# Designing an antibody against ribonuclease VapC

The target was VapC, a bacterial ribonuclease of the kind found in toxin–antitoxin systems. The binder was an antibody Fv, made of heavy and light variable domains.

Target sequence: MENRVVIDTSVFLAILLQENDAKQYRQALLDIHKALVSSATMVEMYIVVSHRLGAEGIILLNQMLASDLFEVKSVTPEQAEIAQNGYLRYGKGRDPAGLNFGDLFSYALAKQEDLPLLFKGFDFSKTDLQSAL

Starting antibody: VH: QVQLVESGGVVVQPGGSLRLSCAASGFTFEYVFMHWVRQAPGKGLEWVSLISDQGDYTHYSDSVKGRFTISRDNSKNSLYLQMNSLRTEDTALYYCAKFNNYVGGKYYIDAWGQGTLVTVSS VL: QSVLTQPPSASGTPGQRVTISCSGSSANIFLLFVNWYQHLPGTAPKLLIYSRNKRASGVPDRFSGSKSGTSASLAISGLQSEDEADYYCAALDLNARYVFGGGTKLTVL

Folding the sequences together gives this model.
Amino acid sequence: MENRVVIDTSVFLAILLQENDAKQYRQALLDIHKALVSSATMVEMYIVVSHRLGAEGIILLNQMLASDLFEVKSVTPEQAEIAQNGYLRYGKGRDPAGLNFGDLFSYALAKQEDLPLLFKGFDFSKTDLQSAL
Amino acid sequence: QVQLVESGGVVVQPGGSLRLSCAASGFTFEYVFMHWVRQAPGKGLEWVSLISDQGDYTHYSDSVKGRFTISRDNSKNSLYLQMNSLRTEDTALYYCAKFNNYVGGKYYIDAWGQGTLVTVSS
Amino acid sequence: QSVLTQPPSASGTPGQRVTISCSGSSANIFLLFVNWYQHLPGTAPKLLIYSRNKRASGVPDRFSGSKSGTSASLAISGLQSEDEADYYCAALDLNARYVFGGGTKLTVL
Repeated sequence: MENRVVIDTSVFLAILLQENDAKQYRQALLDIHKALVSSATMVEMYIVVSHRLGAEGIILLNQMLASDLFEVKSVTPEQAEIAQNGYLRYGKGRDPAGLNFGDLFSYALAKQEDLPLLFKGFDFSKTDLQSAL
Repeated sequence: QVQLVESGGVVVQPGGSLRLSCAASGFTFEYVFMHWVRQAPGKGLEWVSLISDQGDYTHYSDSVKGRFTISRDNSKNSLYLQMNSLRTEDTALYYCAKFNNYVGGKYYIDAWGQGTLVTVSS
Repeated sequence: QSVLTQPPSASGTPGQRVTISCSGSSANIFLLFVNWYQHLPGTAPKLLIYSRNKRASGVPDRFSGSKSGTSASLAISGLQSEDEADYYCAALDLNARYVFGGGTKLTVL
């Protein structure tokens, strides 16, 4: 009842694009009570999904985000400070993790909430965040 | 009062073509996605096709893709289904159906017509 | 095209509670919404339950919907003779196709 995670754009895209590992992320979500999504991550997803999948993708993204599984969280000044510190430590061009602008909002939410992050790729694996996989 | 009235269902031979129409009223037609759903004799409901509110994208079931074309004319509040290369297994009652008006990212069919019968036989 | 599986038939006597299952996957029922339709012979299908558990306007409260993981259920309490109908679950899939289950014929004995 208490499995809570933060979810990154990369996982939404893996599912919506039906990438080879999409089932792994859907299975991980079956055991999750709540998946927190930064409102900045939500904006990034709408932009990327609109470009990659058009109106079909937006319909599916809206359906997913309307689910009780997902909780959209506002970006706060505290999160902005956490994101700044995350960039100084792990930012692109500063560290092998190479976090970009969008990554920092998932990072900041996960740090603020003290929750593991569900992500695809290697960037976050080189940070101080716990992986939800 | 939402009303969907299908027409155009007739007996047609295999390989033939047929165009179905659906007249819509009682809602703002250009704001909603529209569907065709069919039911073959003794069978369940089978989704056939959808079209977006502005007609900018369409989807088809695998059983009809390449043979059927869904279209709409928002100025006439009308939905159409052009059916080509008809087969006996296309014999069914064809329903016009609409999605709800968008509310919070949730989509479901909330209204149906009475259907129009298409019979494909030689 | 994804598959939603329902039992082909169900039955009960007046006053009983009957449930109808709909088995799907993480790609439809779990991540997306399931809806339920009643189809009485000779009429248009009718929305019963939308968004997993919300009753459509005019639907009696003895109809309820629920979801657990990758499966959904329609429950009918206080079964009445007029509930004899075909019942369908439906959902969008991750290809944005609106998929129906195979349907369940409910007989009231």

The site was largely helical. It combined hydrophobic residues, including Ile15, Leu29, Leu30, Ile59, Leu60 and Met64, with polar ones such as Arg26, Glu56 and Gln63. Numbering is sequential along each chain, and antibody residues are marked heavy or light.

All structures and changes in affinity came from computation, not experiment. Each round began from the parent sequence, the best design up to that point, and was compared with it.

## Round 1: Light S26Y

Light Ser26, in CDR-L1, lay against target Arg26 and hydrogen-bonded to it. With tyrosine there, predicted affinity was about unchanged, and the parent sequence stayed.

The tyrosine made no steady contact, and the pose shifted. Light Phe30 and Leu31 lost some packing while heavy Tyr107 reached target Asn62, which may have compensated.

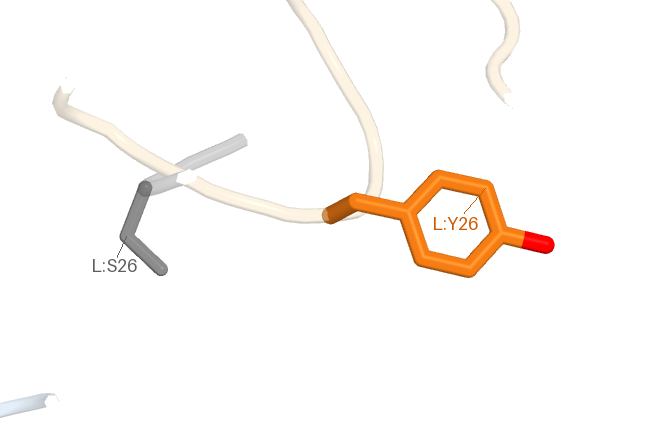
Light S26Y with the old binder overlaid on the new pose, the old side chain gray and the new orange; target residues, blue elsewhere, are too distant to appear. Dashes in these pictures mark polar contacts in a single prediction; the text follows the consensus of the predictions, so the two can differ.

## Round 2: Light L92V

Light Leu92, in CDR-L3, rested against target Gln63. Shortening it to valine decreased predicted affinity sharply, and the mutation was discarded.

The complex could not be modelled confidently. Valine branches closer to the backbone and may have lacked leucine's reach.

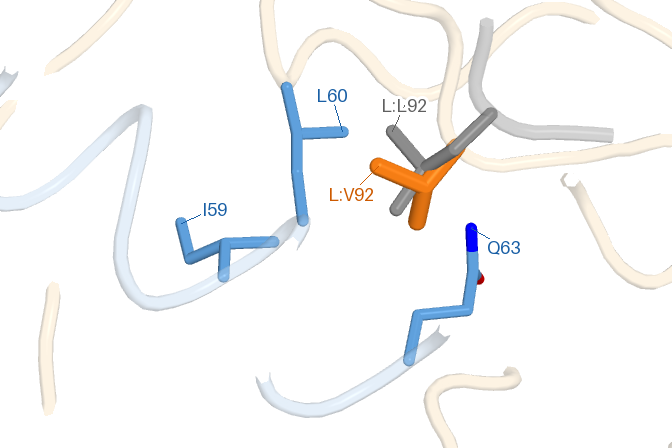
Light L92V beside target Ile59, Leu60 and Gln63.

## Round 3: Light L31I + F33I + L92R

In CDR-L1, light Leu31 touched target Ile15, Arg26, Met64 and Phe70, and light Phe33 covered target Gln63, Ala66 and Ser67. Light Leu92 also met Gln63. Predicted affinity showed a large decrease, so the parent sequence was retained.

No reliable pose emerged. Altered branching or a charge near hydrophobic residues could have mattered, but the effects could not be separated.

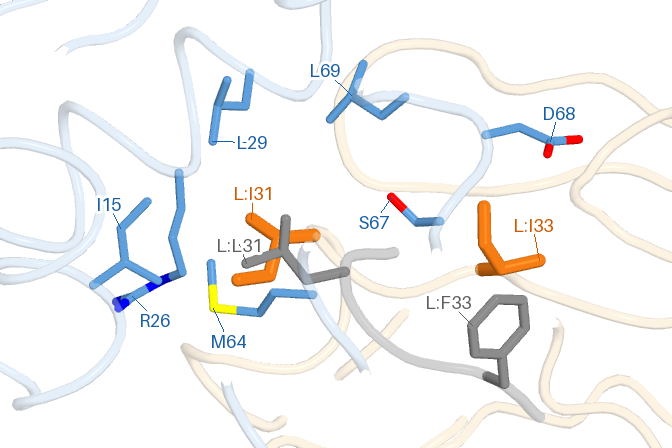
Light L31I and F33I among target residues including Ile15, Met64 and Ser67.

## Round 4: Light F30N

Light Phe30, in CDR-L1, sat against target Leu29, Leu30 and Leu69. Asparagine brought a steep decrease in predicted affinity and was rejected.

The binding geometry became uncertain. A small polar amide was probably a poor partner for this leucine cluster.

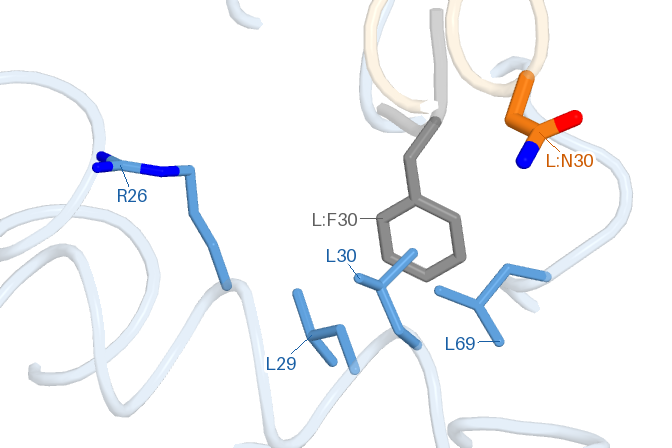
Light F30N facing target Arg26, Leu29, Leu30 and Leu69.

## Round 5: Heavy F33Y + light L31G + F33V

Heavy Phe33, in CDR-H1, contacted target Ile59. Light Leu31 lay by target Met64 and Phe70, and light Phe33 by target Gln63, Ala66 and Ser67. Predicted affinity decreased, and none of the mutations was kept.

The antibody could not be placed with confidence. Glycine removed a well-packed side chain, a plausible cause that this combination did not isolate.

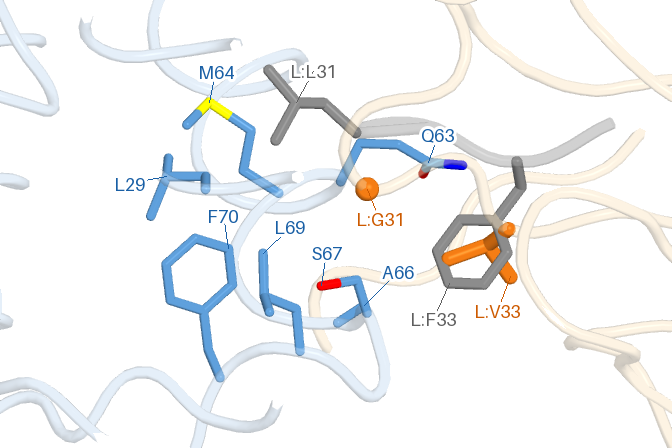
Light L31G and F33V near target residues including Gln63, Met64 and Phe70.

## Round 6: Light A27I

Light Ala27, in CDR-L1, touched target Arg26. Isoleucine decreased predicted affinity, leaving the parent sequence in place.

Without a dependable pose, the cause was unclear, though a branched side chain may have strained the loop.

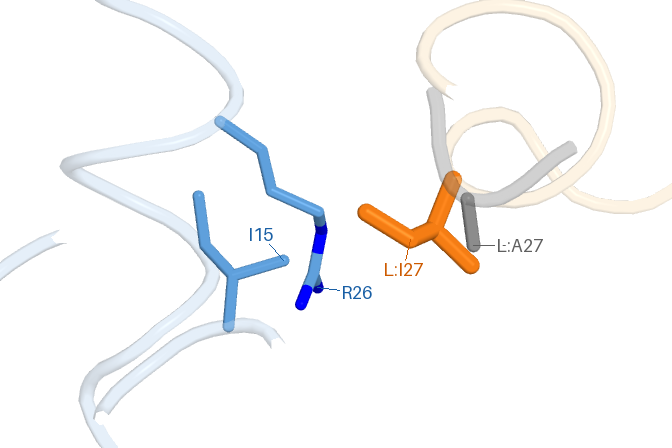
Light A27I with target Ile15 and Arg26.

## Round 7: Light D93I

Light Asp93, in CDR-L3, only grazed target Leu60. Predicted affinity decreased with isoleucine, which was not adopted.

The modelled arrangement was unreliable, and so faint an original contact did not explain the loss. Aspartate may have helped shape the loop.

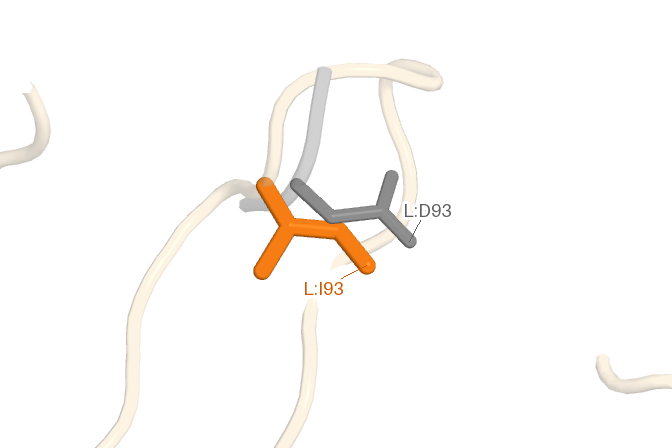
Light D93I, with no target residue near enough to draw.

## Round 8: Light F33N

Light Phe33 pressed its ring against target Gln63, Ala66 and Ser67. Replacing it with asparagine increased predicted affinity, and this design became the parent sequence.

Asparagine merely brushed those residues, but light Leu32 now reached target Met64, and light Arg52 formed a salt bridge with target Asp68. Removing a bulky ring from this fairly polar edge may have let neighboring residues settle closer.

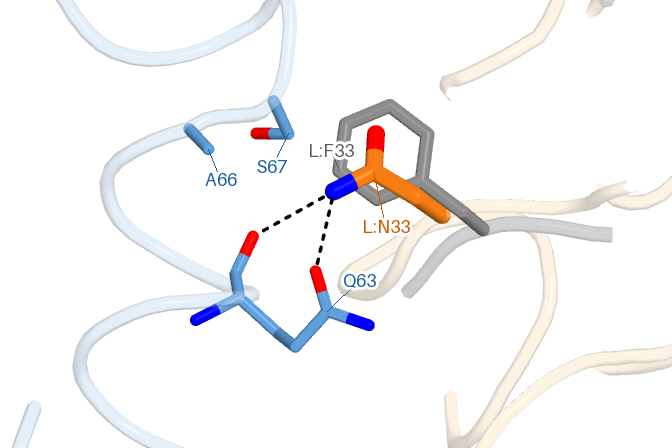
Light F33N next to target Gln63, Ala66 and Ser67.

## Round 9: Light L32F

Light Leu32, in CDR-L1, contacted target Gln63 and Met64. Predicted affinity increased with phenylalanine, which joined Asn33 in the light chain of the parent sequence.

The ring kept those contacts and added target Leu60, probably covering this hydrophobic face of the helix more fully.

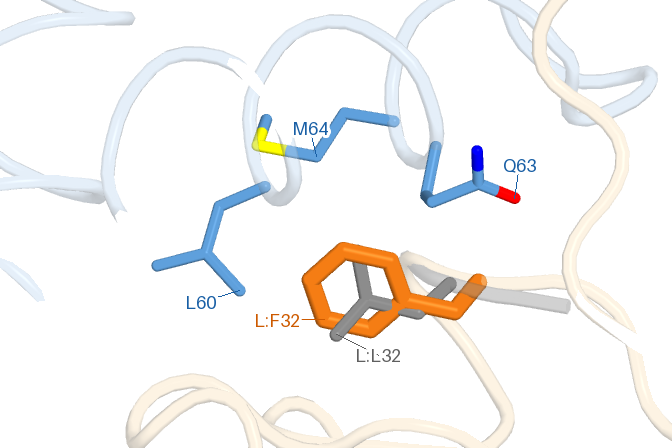
Light L32F against target Leu60, Gln63 and Met64.

## Round 10: Heavy Y107L

Heavy Tyr107, in CDR-H3, lay across target Ile59 and Gln63. Leucine left predicted affinity essentially level, so tyrosine remained.

Leucine lost Ile59 but kept Gln63, adding a backbone hydrogen bond to it. Heavy Tyr102 hydrogen-bonded to target Asn62, and heavy Lys106 met target Ala66. These gains perhaps offset the missing ring.

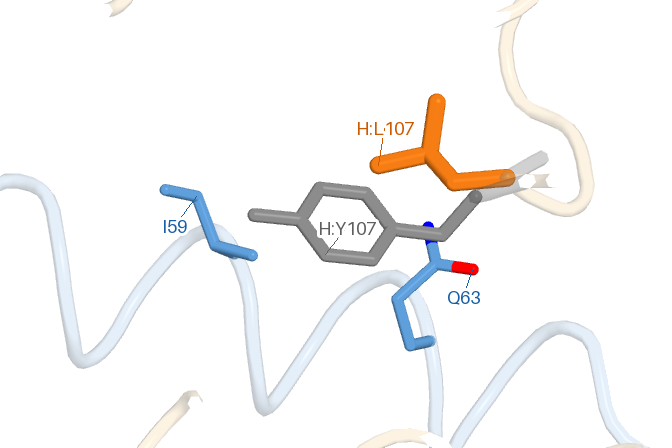
Heavy Y107L alongside target Ile59 and Gln63.

## Round 11: Light S26N + L92A + A96L

Light Ser26 hydrogen-bonded to target Arg26. In CDR-L3, light Leu92 now touched target Leu60 and Gln63, and light Ala96 met target Glu56 and Leu60. Together the mutations greatly decreased predicted affinity and were dropped.

Light Asn26 still bonded to Arg26 and light Leu96 added target Ile59, but light Ala92 scarcely reached Gln63. Heavy Tyr57 lost its hydrogen bond to Glu56, and heavy Tyr107 left Ile59. Shortening light Leu92 was a likely contributor given round 2, although crowding by light Leu96 was also possible.

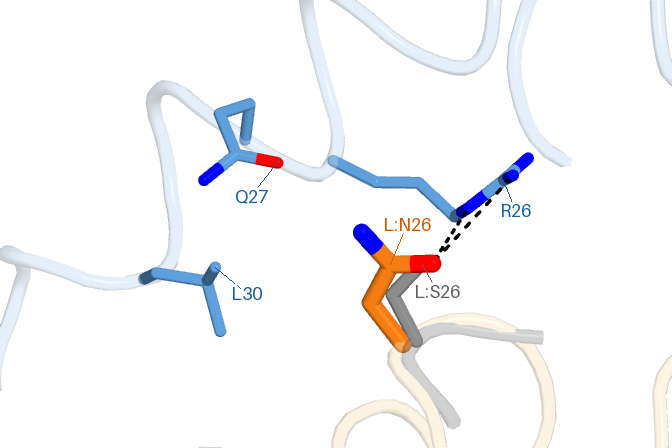
Light S26N near target Arg26, Gln27 and Leu30.

## Round 12: Heavy Y57D + Y107S + light L31M

Heavy Tyr57, in CDR-H2, covered target Ala55, Glu56 and Ile59 and hydrogen-bonded to Glu56. Heavy Tyr107 touched target Ile59 and Gln63, and light Leu31 touched target Arg26 and Met64. A large decrease in predicted affinity followed, and the parent sequence stood.

Heavy Asp57 put a negative charge close to Glu56, heavy Ser107 lost Ile59, and light Met31 exchanged Met64 for target Ile15. Charge repulsion and lost aromatic packing probably contributed, but no mutation could be blamed alone.

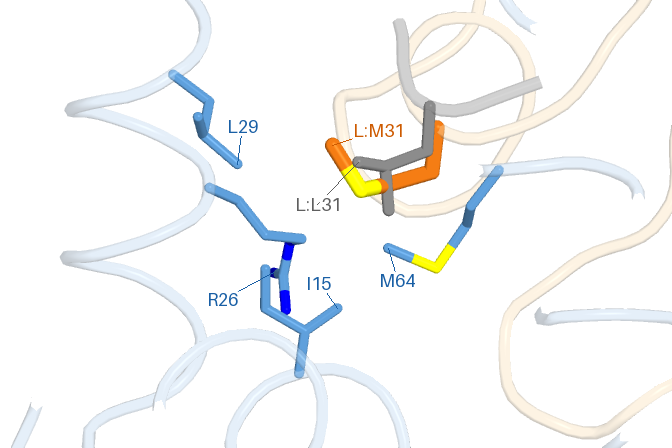
Light L31M with target Ile15, Arg26, Leu29 and Met64.

## Round 13: Light L31Y

Light Leu31 sat between target Arg26 and Met64. Tyrosine decreased predicted affinity and was set aside.

It added contacts with target Ile15, Leu69 and Phe70 and a backbone hydrogen bond to target Ser67, while light Lys67 paired with target Asp68. However, light Ser26 lost its packing against Arg26, and light Leu94 left Ile15. The larger ring may have gained contacts at its neighbors' expense.

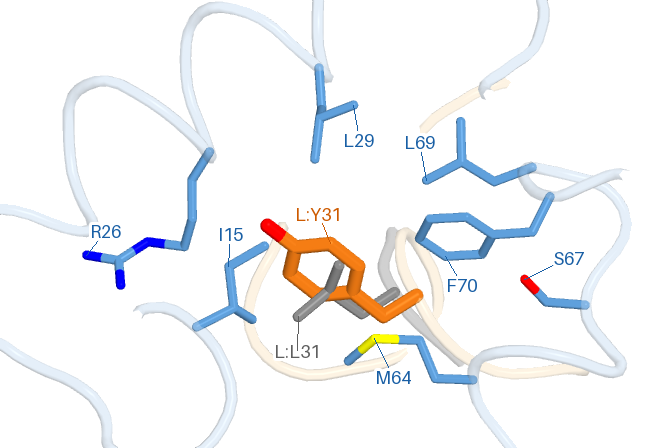
Light L31Y amid target residues including Ile15, Met64, Leu69 and Phe70.

## Round 14: Light L94T

Light Leu94, in CDR-L3, leaned on target Ile15 and Arg26. Predicted affinity decreased with threonine, so leucine stayed.

Threonine gave up that packing and made a backbone hydrogen bond to target Gln18, apparently too little to replace the hydrophobic contact.

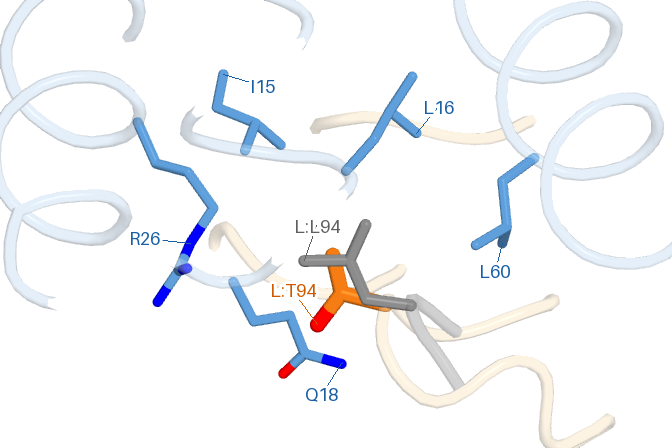
Light L94T near target Ile15, Leu16, Gln18, Arg26 and Leu60.

## Round 15: Light A27I

This mutation recurred in the updated parent sequence, where light Ala27 only skimmed target Arg26. Again predicted affinity decreased, and alanine was retained.

Isoleucine now packed against Arg26, so the contacts did not explain the result. Both attempts suggested that the loop suited a small residue here.

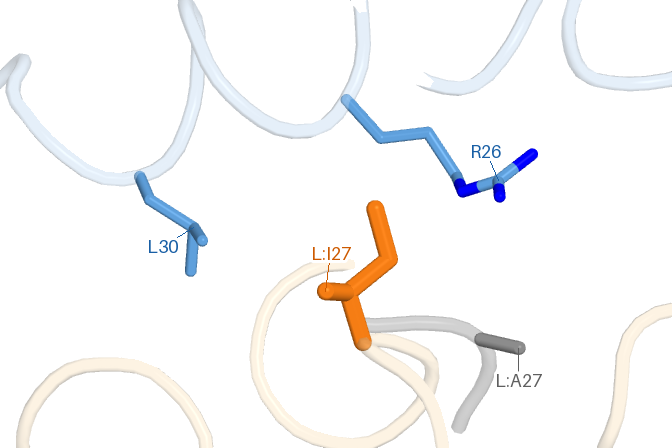
Light A27I beside target Arg26 and Leu30.

## Round 16: Heavy G104K + light F30L + R52N

Heavy Gly104, in CDR-H3, had no steady target contact. Light Phe30 covered target Leu29, Leu30 and Leu69, and light Arg52, in CDR-L2, formed a salt bridge with target Asp68. Predicted affinity increased greatly, and all three mutations were carried forward.

Heavy Lys104 reached target Asn62. Light Leu30 preserved the leucine contacts and added target Arg26, while light Asn52 hydrogen-bonded to Asp68. Light Ser26 and Leu31 gained backbone hydrogen bonds to target Arg26 and Ser67, respectively, and the latter also met target Phe70. CDR-L1 may have seated better, but the credit belonged to the combination.

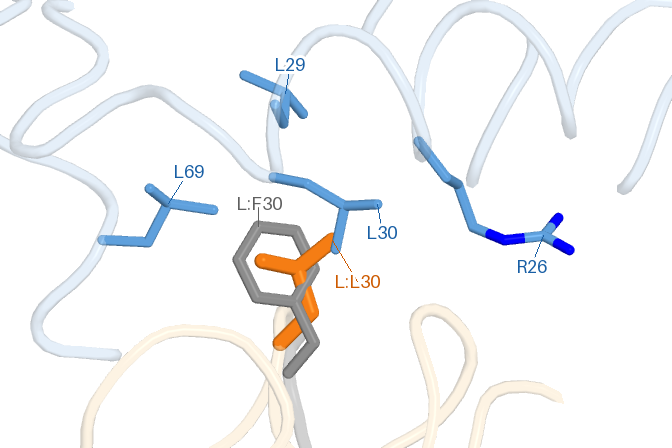
Light F30L against target Arg26, Leu29, Leu30 and Leu69.

## The final design

The best design carried heavy G104K + light F30L + L32F + F33N + R52N. Its predicted affinity was far above the starting antibody's, and its interface was modelled confidently.

Final antibody: VH: QVQLVESGGVVVQPGGSLRLSCAASGFTFEYVFMHWVRQAPGKGLEWVSLISDQGDYTHYSDSVKGRFTISRDNSKNSLYLQMNSLRTEDTALYYCAKFNNYVKGKYYIDAWGQGTLVTVSS VL: QSVLTQPPSASGTPGQRVTISCSGSSANILLFNVNWYQHLPGTAPKLLIYSNNKRASGVPDRFSGSKSGTSASLAISGLQSEDEADYYCAALDLNARYVFGGGTKLTVL

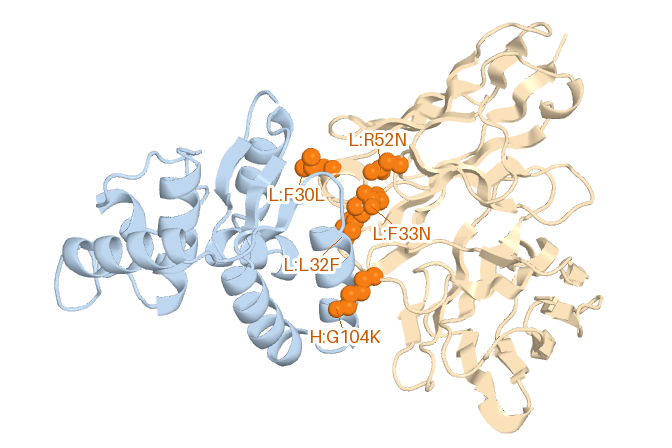
The final complex, with the target pale blue, the binder pale orange and mutated side chains as orange spheres.

## What VapC wanted from a binder

The predictions favored a hydrophobic core supplied mainly by the light chain. Light position 30 suited leucine or phenylalanine against the target's leucine cluster, and light position 32 suited phenylalanine over target Leu60 and Met64. Leucine remained preferred at light positions 31, 92 and 94, facing target Met64, Gln63 and Ile15, respectively.

At the edges, they favored asparagine at light position 33 and a hydrogen-bond donor at light position 52 for target Asp68. Heavy Tyr57 stayed against target Glu56, heavy position 107 tolerated tyrosine or leucine, and heavy Lys104 was supported only in combination.

The predictions argued against small polar residues on the hydrophobic patches, a shorter side chain at light position 92, tyrosine at light position 31, isoleucine at light positions 27 and 93 and, less certainly, negative charge beside target Glu56.